User: The target is the Paenibacillus two-component response regulator yesN.

Target sequence: MTDETFVQYRIKKRMEKAKKLLAIPHYKITDISFEVGYADHPHFTKTFKKVTGRTPSEYRELLGIE

Starting antibody Fv, numbered sequentially along each chain: VH: QVQLQESGPGLVKPSETLSLTCTVSGGSISNSNFAWGWIRQPPGKGLEWIGSILHSGTTYYNPSLKSRVTISVDTSKNQFSLKMNSMTAADTAVYYCARQFALLLADSGGYILTPLEYWGQGTLVTVSS VL: QSALTQPPSVSGAPGQRVAISCTGSSANIGAGSPVHWYQQLPRTAPKLLIYGRKRRASGVPDRFSGSQSGTSASLVITGLQPEDEADYFCQSYDRRLNSQVFGTGTKVTVL

Computed backbone of the complex, before any changes:
């Protein structure tokens, strides 16, 4: 297993955790980004979109949560 | 950019089984964020969702069709397939494959499968003797 | 059968505003399930137009807008253009049926 593989695995686990937290009503996206290990909210948003195809706010809206 | 293409016979005899395949390019069918769906449209009529499949093999079916529909995935070929038994003239339609967004529910681990983001061109299937 | 009802047709002259209703039930739109809209141009596959109640899909002009309230949703086209002549379908998730349900479809005619 390469260093790249470990990095990709870590990102995947963080994004899976983020998806679960986004399904909780009223949990601020900035708090979710911090909880999953991102101090830089724009970086979290960009990474989440790259991995899942949607921004965190779009993901939440598709669930029917505002 | 993700593209989807349906393939299979355009003519099916009554009582026989329809078999269609959708080939996915520009993206991986193994991506857990998406589901892969089949939709049909009888000529001049509306859209009917047939069913969808996750990369894991978990399937979701329209209850009105579920007794005669099987959807499967072949991750090695980046394809998913539809089989529909006991075809009748009422099943004549354009059949579309599509990518859906798979949304993870917080407490059950289940999924909601919307929207239908990318569609194939469709293939007309006529049921006739 | 369809769980969402749309008018069969609406029409307008170029530049006018048309609105397409999508009426559901407490099991789908009324339960908060987001409505998505699809445009189907003649002899083509449907394409995603509006998702998540009001978000425009990539490349969709801002003259298309969506809204949702109670058990109903609406698609509005302002500044109607000849290329908008198409069939439009709403879609939502129905919790009672555990199914994706489409609207009955609306043909938009540009006069």
């Amino acid at each position: 297993m390469t260093d790249e593989t470990f990095v990709q695995y870590r990102i995947k686990k963080r994004m899976e955790k983020a998806k679960k937290l986004l399904a909780i009503p009223h949990y601020k996206i900035t708090d979710i980004s911090f909880e999953v290990g991102y101090a830089d909210h724009p970086h979290f948003t960009k990474t989440f979109k790259k991995v899942t195809g949607r921004t965190p706010s779009e993901y939440r809206e598709l669930l029917g949560i505002e | 950019q993700v593209q989807l293409q349906e393939s299979g016979p355009g003519l099916v005899k009554p009582s026989e089984t329809l078999s269609l395949t959708c080939t996915v390019s520009g993206g991986s069918i193994s991506n857990s964020n998406f589901a892969w769906g089949w939709i049909r449209q009888p000529p001049g009529k509306g859209l009917e969702w047939i069913g969808s499949i996750l990369h894991s093999g978990t399937t979701y079916y329209n209850p009105s069709l579920k007794s005669r529909v099987t959807i499967s995935v072949d991750t090695s070929k980046n394809q998913f397939s539809l089989k529909m038994n006991s075809m009748t003239a009422a099943d004549t339609a354009v059949y579309y494959c599509a990518r859906q967004f798979a949304l993870l529910l917080a407490d059950s681990g289940g999924y909601i499968l919307t929207p239908l983001e990318y569609w194939g061109q469709g293939t007309l299937v006529t049921v006739s003797s | 059968q369809s769980a969402l009802t749309q008018p069969p047709s609406v029409s307008g002259a170029p530049g006018q505003r048309v609105a397409i209703s999508c009426t559901g039930s407490s099991a789908n739109i009324g339960a908060g399930s987001p409505v998505h809209w699809y445009q189907q141009l003649p002899r083509t596959a449907p394409k995603l137009l509006i998702y998540g109640r009001k978000r425009r899909a990539s490349g969709v002009p801002d003259r298309f807008s969506g809204s949702q309230s109670g058990t109903s949703a609406s698609l509005v086209i302002t500044g109607l253009q000849p290329e908008d002549e198409a069939d439009y379908f709403c879609q939502s998730y129905d919790r009672r049926l555990n199914s994706q349900v489409f609207g009955t479809g609306t043909k938009v005619t540009v006069l």

All structures and binding effects here are computed, not measured.

The first mutant has phenylalanine in place of heavy-chain Pro115, which touches target Leu62, and tyrosine in place of light-chain Arg55, which forms salt bridges with target Glu58 and Glu61. What happens?

Advisor: Computed binding goes up, making this the reference for further swaps. Heavy-chain Phe115 meets target Arg54 as well as Leu62. Light-chain Tyr55 lies against both glutamates, and light-chain Arg53 picks up a salt bridge to target Glu61. Broader packing may explain the gain, but this pair cannot separate the swaps' contributions.

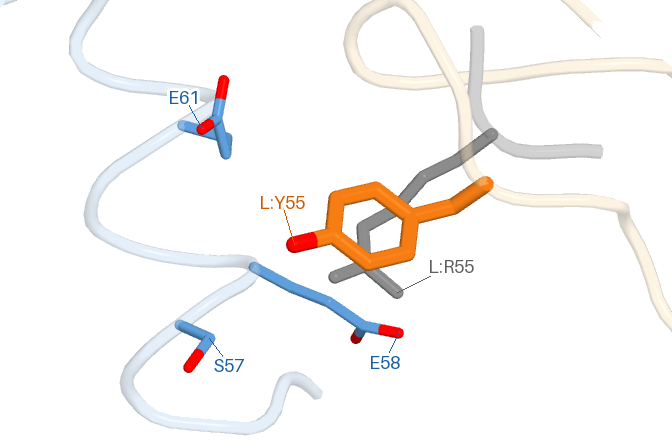
Tyrosine (orange) in place of light-chain Arg55 (gray), with target Ser57, Glu58 and Glu61 (blue). Here and below, any dashes link polar atoms that lie close in one sampled model; only those that persist from model to model count as bonds in the text.

User: What about valine in place of heavy-chain Leu103, which sits in CDR-H3 against target Tyr59, Leu62 and Leu63?

Advisor: It is predicted to be very helpful, and the mutant becomes the reference. Valine keeps those partners, while heavy-chain Asn33 and Leu104 gain contact with target Lys19. The shorter side chain probably lets the loop settle better against this hydrophobic patch.

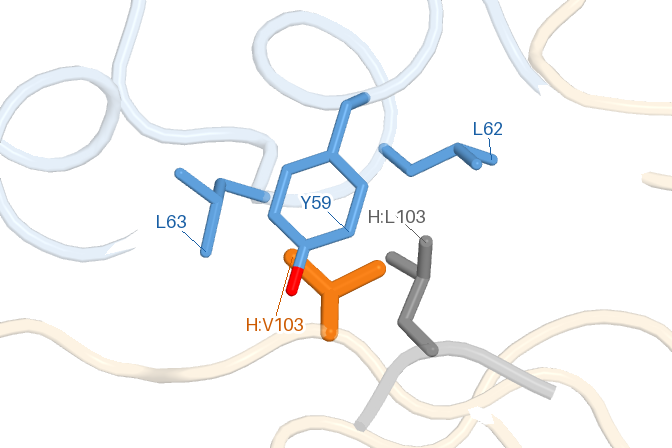
Valine in place of heavy-chain Leu103, with target Tyr59, Leu62 and Leu63.

User: And phenylalanine in place of heavy-chain Val103, on that same patch?

Advisor: Computed binding goes down sharply, so valine stays. No reliable bound arrangement emerges; the ring is presumably too bulky.

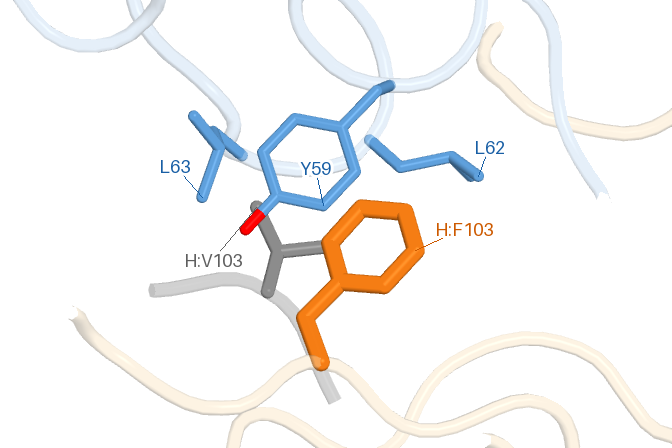
Phenylalanine in place of heavy-chain Val103, with target Tyr59, Leu62 and Leu63.

User: How does tyrosine fare in place of heavy-chain Phe34, a CDR-H1 residue without lasting target contact?

Advisor: It is predicted to be harmless but no improvement, so the reference stands. Tyrosine only grazes target Thr52, apparently too lightly to matter.

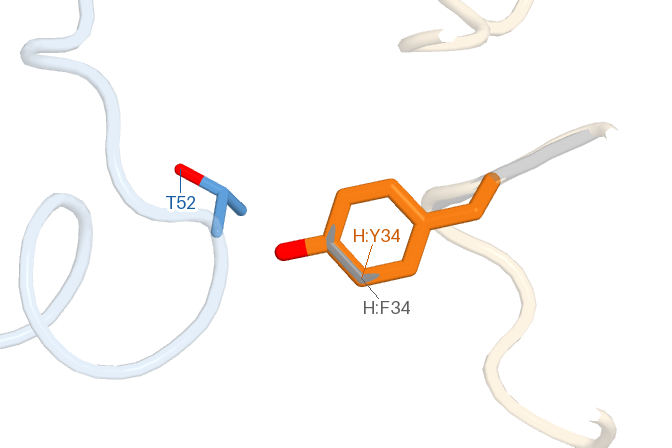
Tyrosine in place of heavy-chain Phe34, with target Thr52.

User: Take lysine in place of light-chain Arg53 and arginine in place of light-chain Tyr55, both in CDR-L2. Arg53 now just brushes target Glu61 and Gly64, while Tyr55 rests against target Glu58 and hydrogen-bonds to Glu61.

Advisor: Computed binding goes down, and neither swap is kept. Lysine finds no stable partner. Arginine restores its salt bridges, but light-chain Tyr51 loses hold of target Glu58. Charge pairing here may be worth less than the tyrosine contacts, though either swap could be responsible.

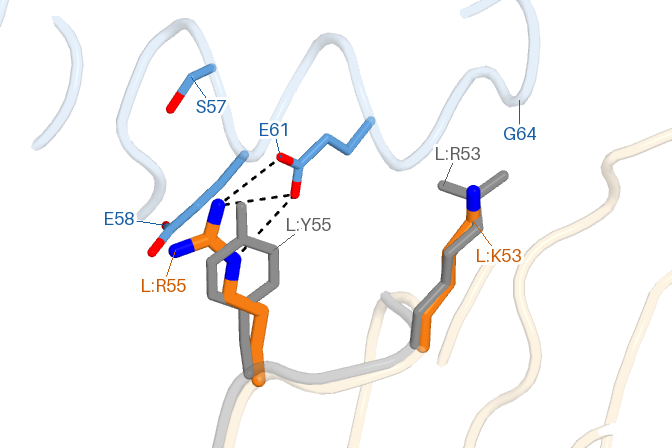
Arginine and lysine in place of light-chain Tyr55 and Arg53, respectively, with target Ser57, Glu58, Glu61 and Gly64.

User: Heavy-chain Leu104 leans on target Lys19 and Lys20, and its backbone hydrogen-bonds to target Tyr59. What does proline do in its place?

Advisor: Proline is predicted to be harmful and is dropped. It touches target Lys19 and Tyr59, but the hydrogen bond disappears. Its constrained backbone, which lacks an amide hydrogen, is the likely cause.

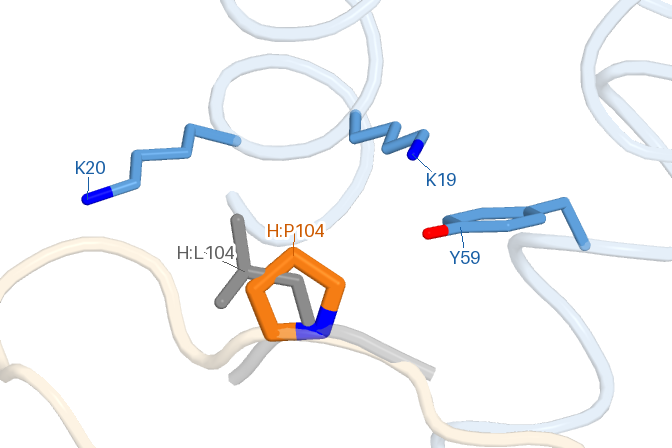
Proline in place of heavy-chain Leu104, with target Lys19, Lys20 and Tyr59.

User: What about tyrosine in place of heavy-chain His55, in CDR-H2, which has no regular target partner?

Advisor: Computed binding is about level, and histidine stays. Tyrosine does not engage the target either, which probably explains it.

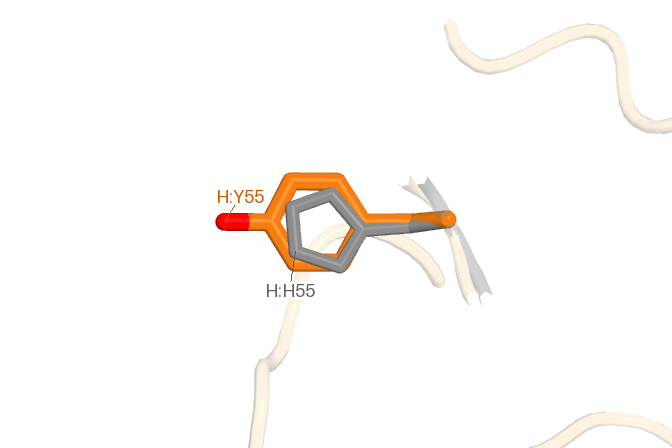
Tyrosine in place of heavy-chain His55, with no target residue close enough to draw.

User: Consider phenylalanine in place of both heavy-chain Val103 and light-chain Tyr51. The valine contacts target Tyr59, Leu62 and Leu63; the tyrosine, a framework residue, lies against target Arg54 and Glu58 and hydrogen-bonds to both.

Advisor: The pair is predicted to be very harmful, leaving the reference unchanged. The complex is too uncertain to read contacts from. Heavy-chain Phe103 alone causes a large drop, so the light-chain swap cannot be judged.

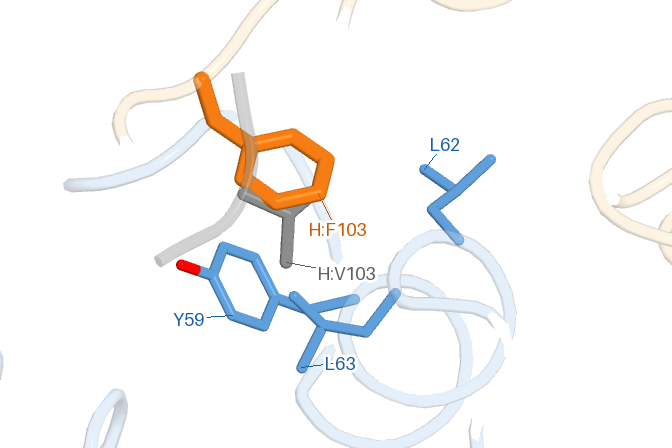
Phenylalanine in place of heavy-chain Val103, beside target Tyr59, Leu62 and Leu63.

User: What if the only swap is leucine in place of light-chain Tyr51, that partner of target Arg54 and Glu58?

Advisor: Computed binding goes down steeply, and tyrosine is retained. Leucine still meets target Arg54, but the hydrogen bonds vanish, as does the salt bridge from heavy-chain Glu117 to that arginine. Tyrosine seems to organize a polar network spanning both antibody chains.

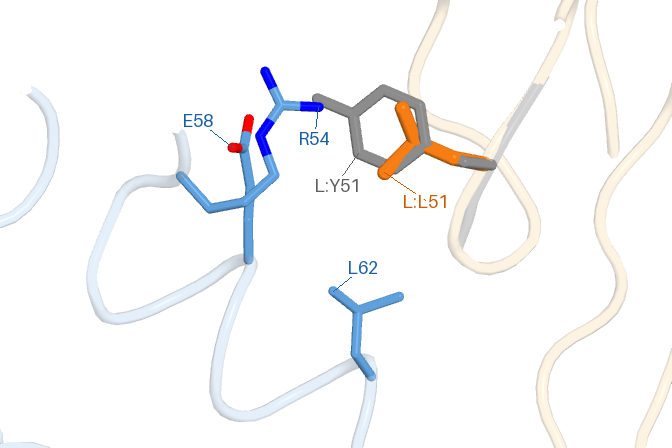
Leucine in place of light-chain Tyr51, with target Arg54, Glu58 and Leu62.

User: And serine in place of heavy-chain Ile112, a CDR-H3 residue touching target Leu63?

Advisor: This is predicted to be harmless, without displacing the reference. Serine gives up the contact, suggesting that it contributes little.

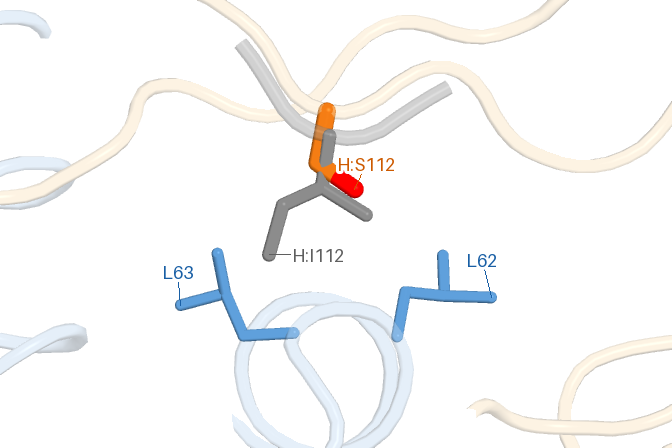
Serine in place of heavy-chain Ile112, with target Leu62 and Leu63.

User: Another mutant has isoleucine in place of heavy-chain Leu104, which contacts target Lys19, Lys20 and Tyr59, and arginine in place of light-chain Tyr55, which contacts target Glu58 and Glu61. How does it compare?

Advisor: Computed binding goes down, so both are discarded. Isoleucine keeps the backbone hydrogen bond but loses target Lys20. Arginine pairs with target Glu61, while light-chain Tyr51 loses its packing against target Glu58. Both mutants restoring this arginine fare worse, which casts suspicion on it, though neither isolates it.

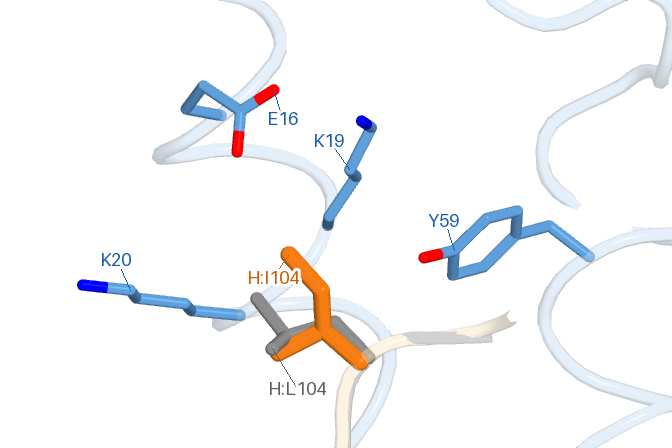
Isoleucine in place of heavy-chain Leu104, with target Glu16, Lys19, Lys20 and Tyr59.

User: How about asparagine in place of light-chain Tyr51, with its hydrogen bonds to target Arg54 and Glu58?

Advisor: Asparagine is predicted to be very harmful and is not adopted. It merely skims target Arg54 and Leu62. Since leucine also fares badly, the position probably needs both the ring's reach and its hydroxyl.

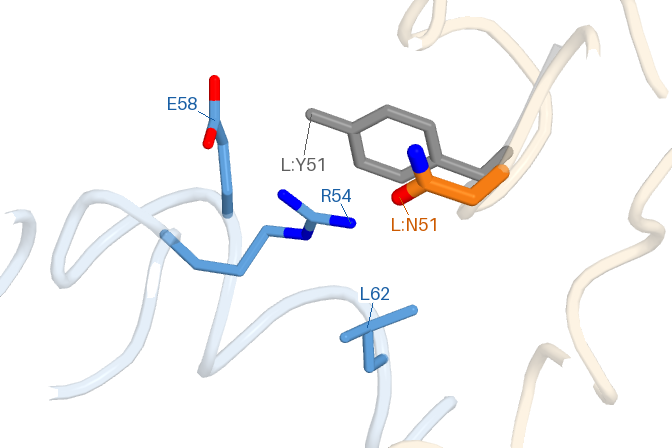
Asparagine in place of light-chain Tyr51, with target Arg54, Glu58 and Leu62.

User: Heavy-chain Ala102, in CDR-H3, makes only glancing contact with target Tyr59. What happens with tryptophan in its place?

Advisor: Computed binding goes down a long way, so alanine stays. Tryptophan adds no real contact, heavy-chain Leu104 loses target Lys19, and heavy-chain Arg99 ends up near the similarly charged target Arg54. The bulk may distort the loop.

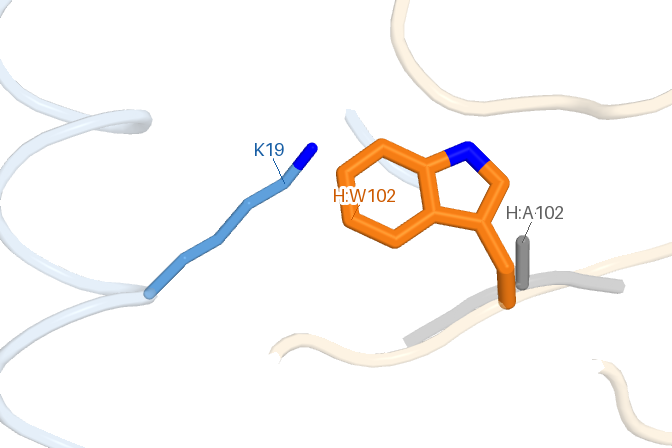
Tryptophan in place of heavy-chain Ala102, with target Lys19.

User: And alanine in place of heavy-chain Leu104, the neighbor of target Lys19, Lys20 and Tyr59?

Advisor: Computed binding hardly moves, and the reference stands. Alanine loses the lysine contacts but preserves the backbone hydrogen bond to target Tyr59. Set beside proline, this suggests that the backbone matters more here than the side chain.

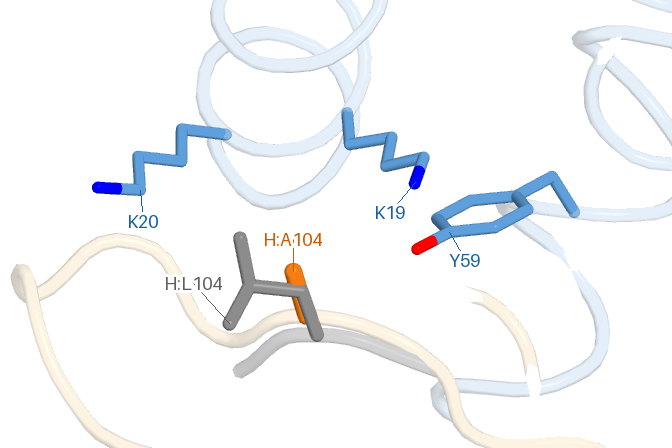
Alanine in place of heavy-chain Leu104, with target Lys19, Lys20 and Tyr59.

User: What does leucine do in place of light-chain Tyr93, a CDR-L3 residue with no persistent target contact?

Advisor: It is predicted to be helpful, and this mutant becomes the reference. Leucine has no consistent target partner either, but light-chain Arg95 gains a hydrogen bond to the backbone of target Leu63. The benefit may be indirect, through a repositioned loop.

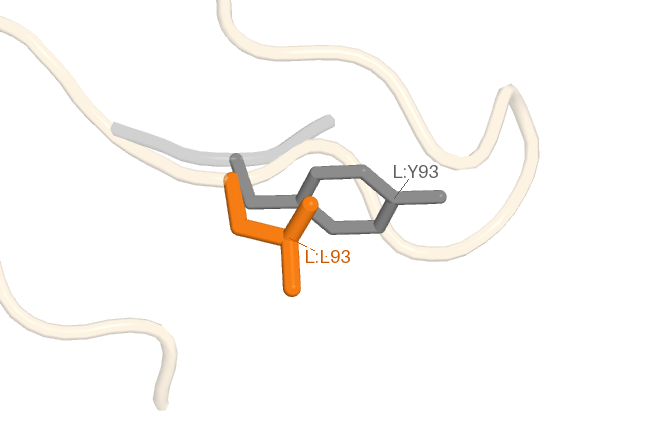
Leucine in place of light-chain Tyr93, with no target residue close enough to draw.

User: Take leucine in place of heavy-chain Phe101 and aspartate in place of light-chain Gly32. The CDR-H3 phenylalanine nestles among target Thr52, Arg54, Tyr59 and Leu62; the CDR-L1 glycine brushes target Gly64.

Advisor: Together they are predicted to be very harmful, and neither is kept. Leucine retains only faint contacts, aspartate grazes target Gly64 and Glu66, and light-chain Tyr51 loses its hydrogen bond to target Arg54. Losing the ring is a plausible cause, but aspartate near a glutamate could contribute.

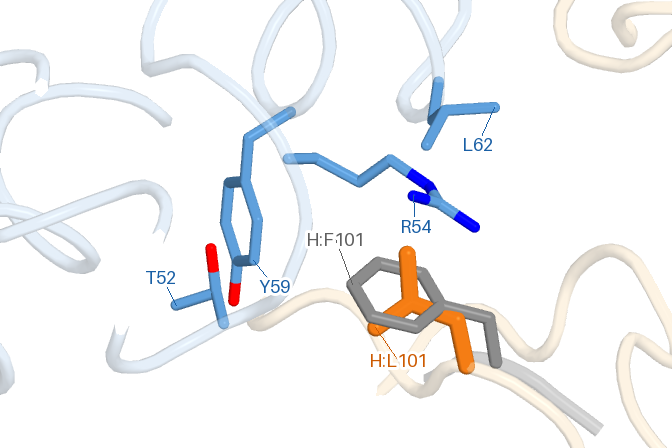
Leucine in place of heavy-chain Phe101, with target Thr52, Arg54, Tyr59 and Leu62.

User: On this reference, what about phenylalanine in place of heavy-chain Val103, still against target Tyr59, Leu62 and Leu63?

Advisor: Again computed binding goes down sharply, and valine remains. There is no trustworthy bound structure, so crowding is still only an inference.

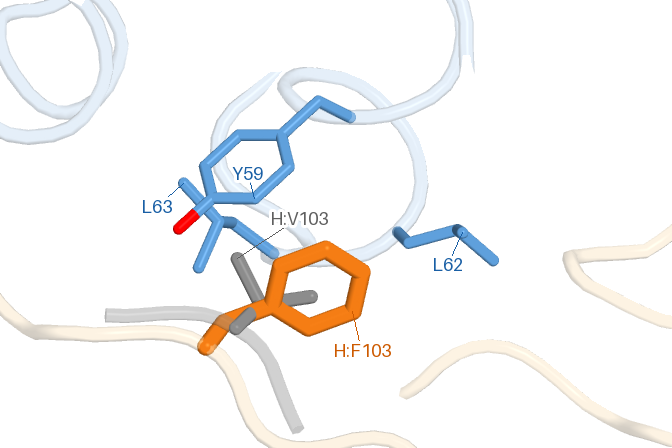
Phenylalanine in place of heavy-chain Val103, near target Tyr59, Leu62 and Leu63.

User: Heavy-chain Asn33, in CDR-H1, touches target Thr52 and hydrogen-bonds to target Lys19 and the Val51 backbone. How does tyrosine fare in its place?

Advisor: It is predicted to be harmful, so asparagine stays. Tyrosine lies against those same residues and hydrogen-bonds to target Glu16, while heavy-chain Ser32 bonds to target Lys19. These additions apparently fail to repay the loss of asparagine's hydrogen bonds.

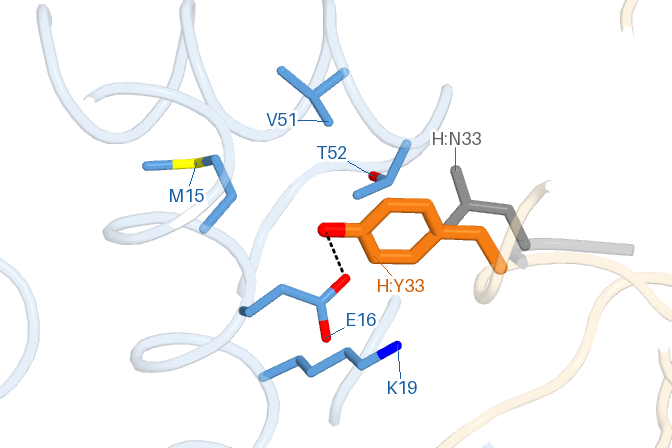
Tyrosine in place of heavy-chain Asn33, with target Met15, Glu16, Lys19, Val51 and Thr52.

User: Which design comes out best overall?

Advisor: The one carrying heavy-chain Val103 and Phe115 with light-chain Tyr55 and Leu93. Its computed binding is far above the starting antibody's, and its interface is confidently predicted.

Final sequence: VH: QVQLQESGPGLVKPSETLSLTCTVSGGSISNSNFAWGWIRQPPGKGLEWIGSILHSGTTYYNPSLKSRVTISVDTSKNQFSLKMNSMTAADTAVYYCARQFAVLLADSGGYILTFLEYWGQGTLVTVSS VL: QSALTQPPSVSGAPGQRVAISCTGSSANIGAGSPVHWYQQLPRTAPKLLIYGRKYRASGVPDRFSGSQSGTSASLVITGLQPEDEADYFCQSLDRRLNSQVFGTGTKVTVL

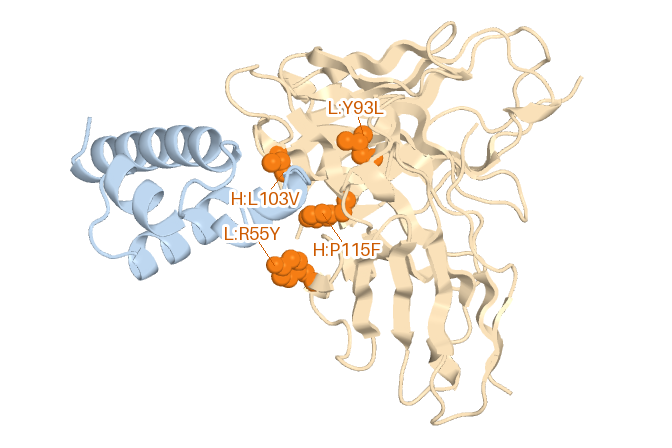
The whole final complex, with the target pale blue, the antibody pale orange and changed side chains as orange spheres.

User: What does this target want from a binder?

Advisor: The predictions favor closely fitted hydrophobic packing around target Tyr59, Leu62 and Leu63: compact valine at heavy-chain 103 and probably aromatic rings at heavy-chain 101 and 115, though neither ring is tested alone. Around target Arg54, Glu58 and Glu61, they favor light-chain Tyr51 for its reach and hydrogen bonds and, less certainly, light-chain Tyr55 over arginine. Heavy-chain 33 suits a small hydrogen-bonding side chain, heavy-chain 104 a backbone free to bond to target Tyr59, and light-chain 93 leucine over tyrosine.

They disfavor bulky rings at heavy-chain 33, 102 and 103, proline at heavy-chain 104, and shorter, nonaromatic replacements for light-chain Tyr51.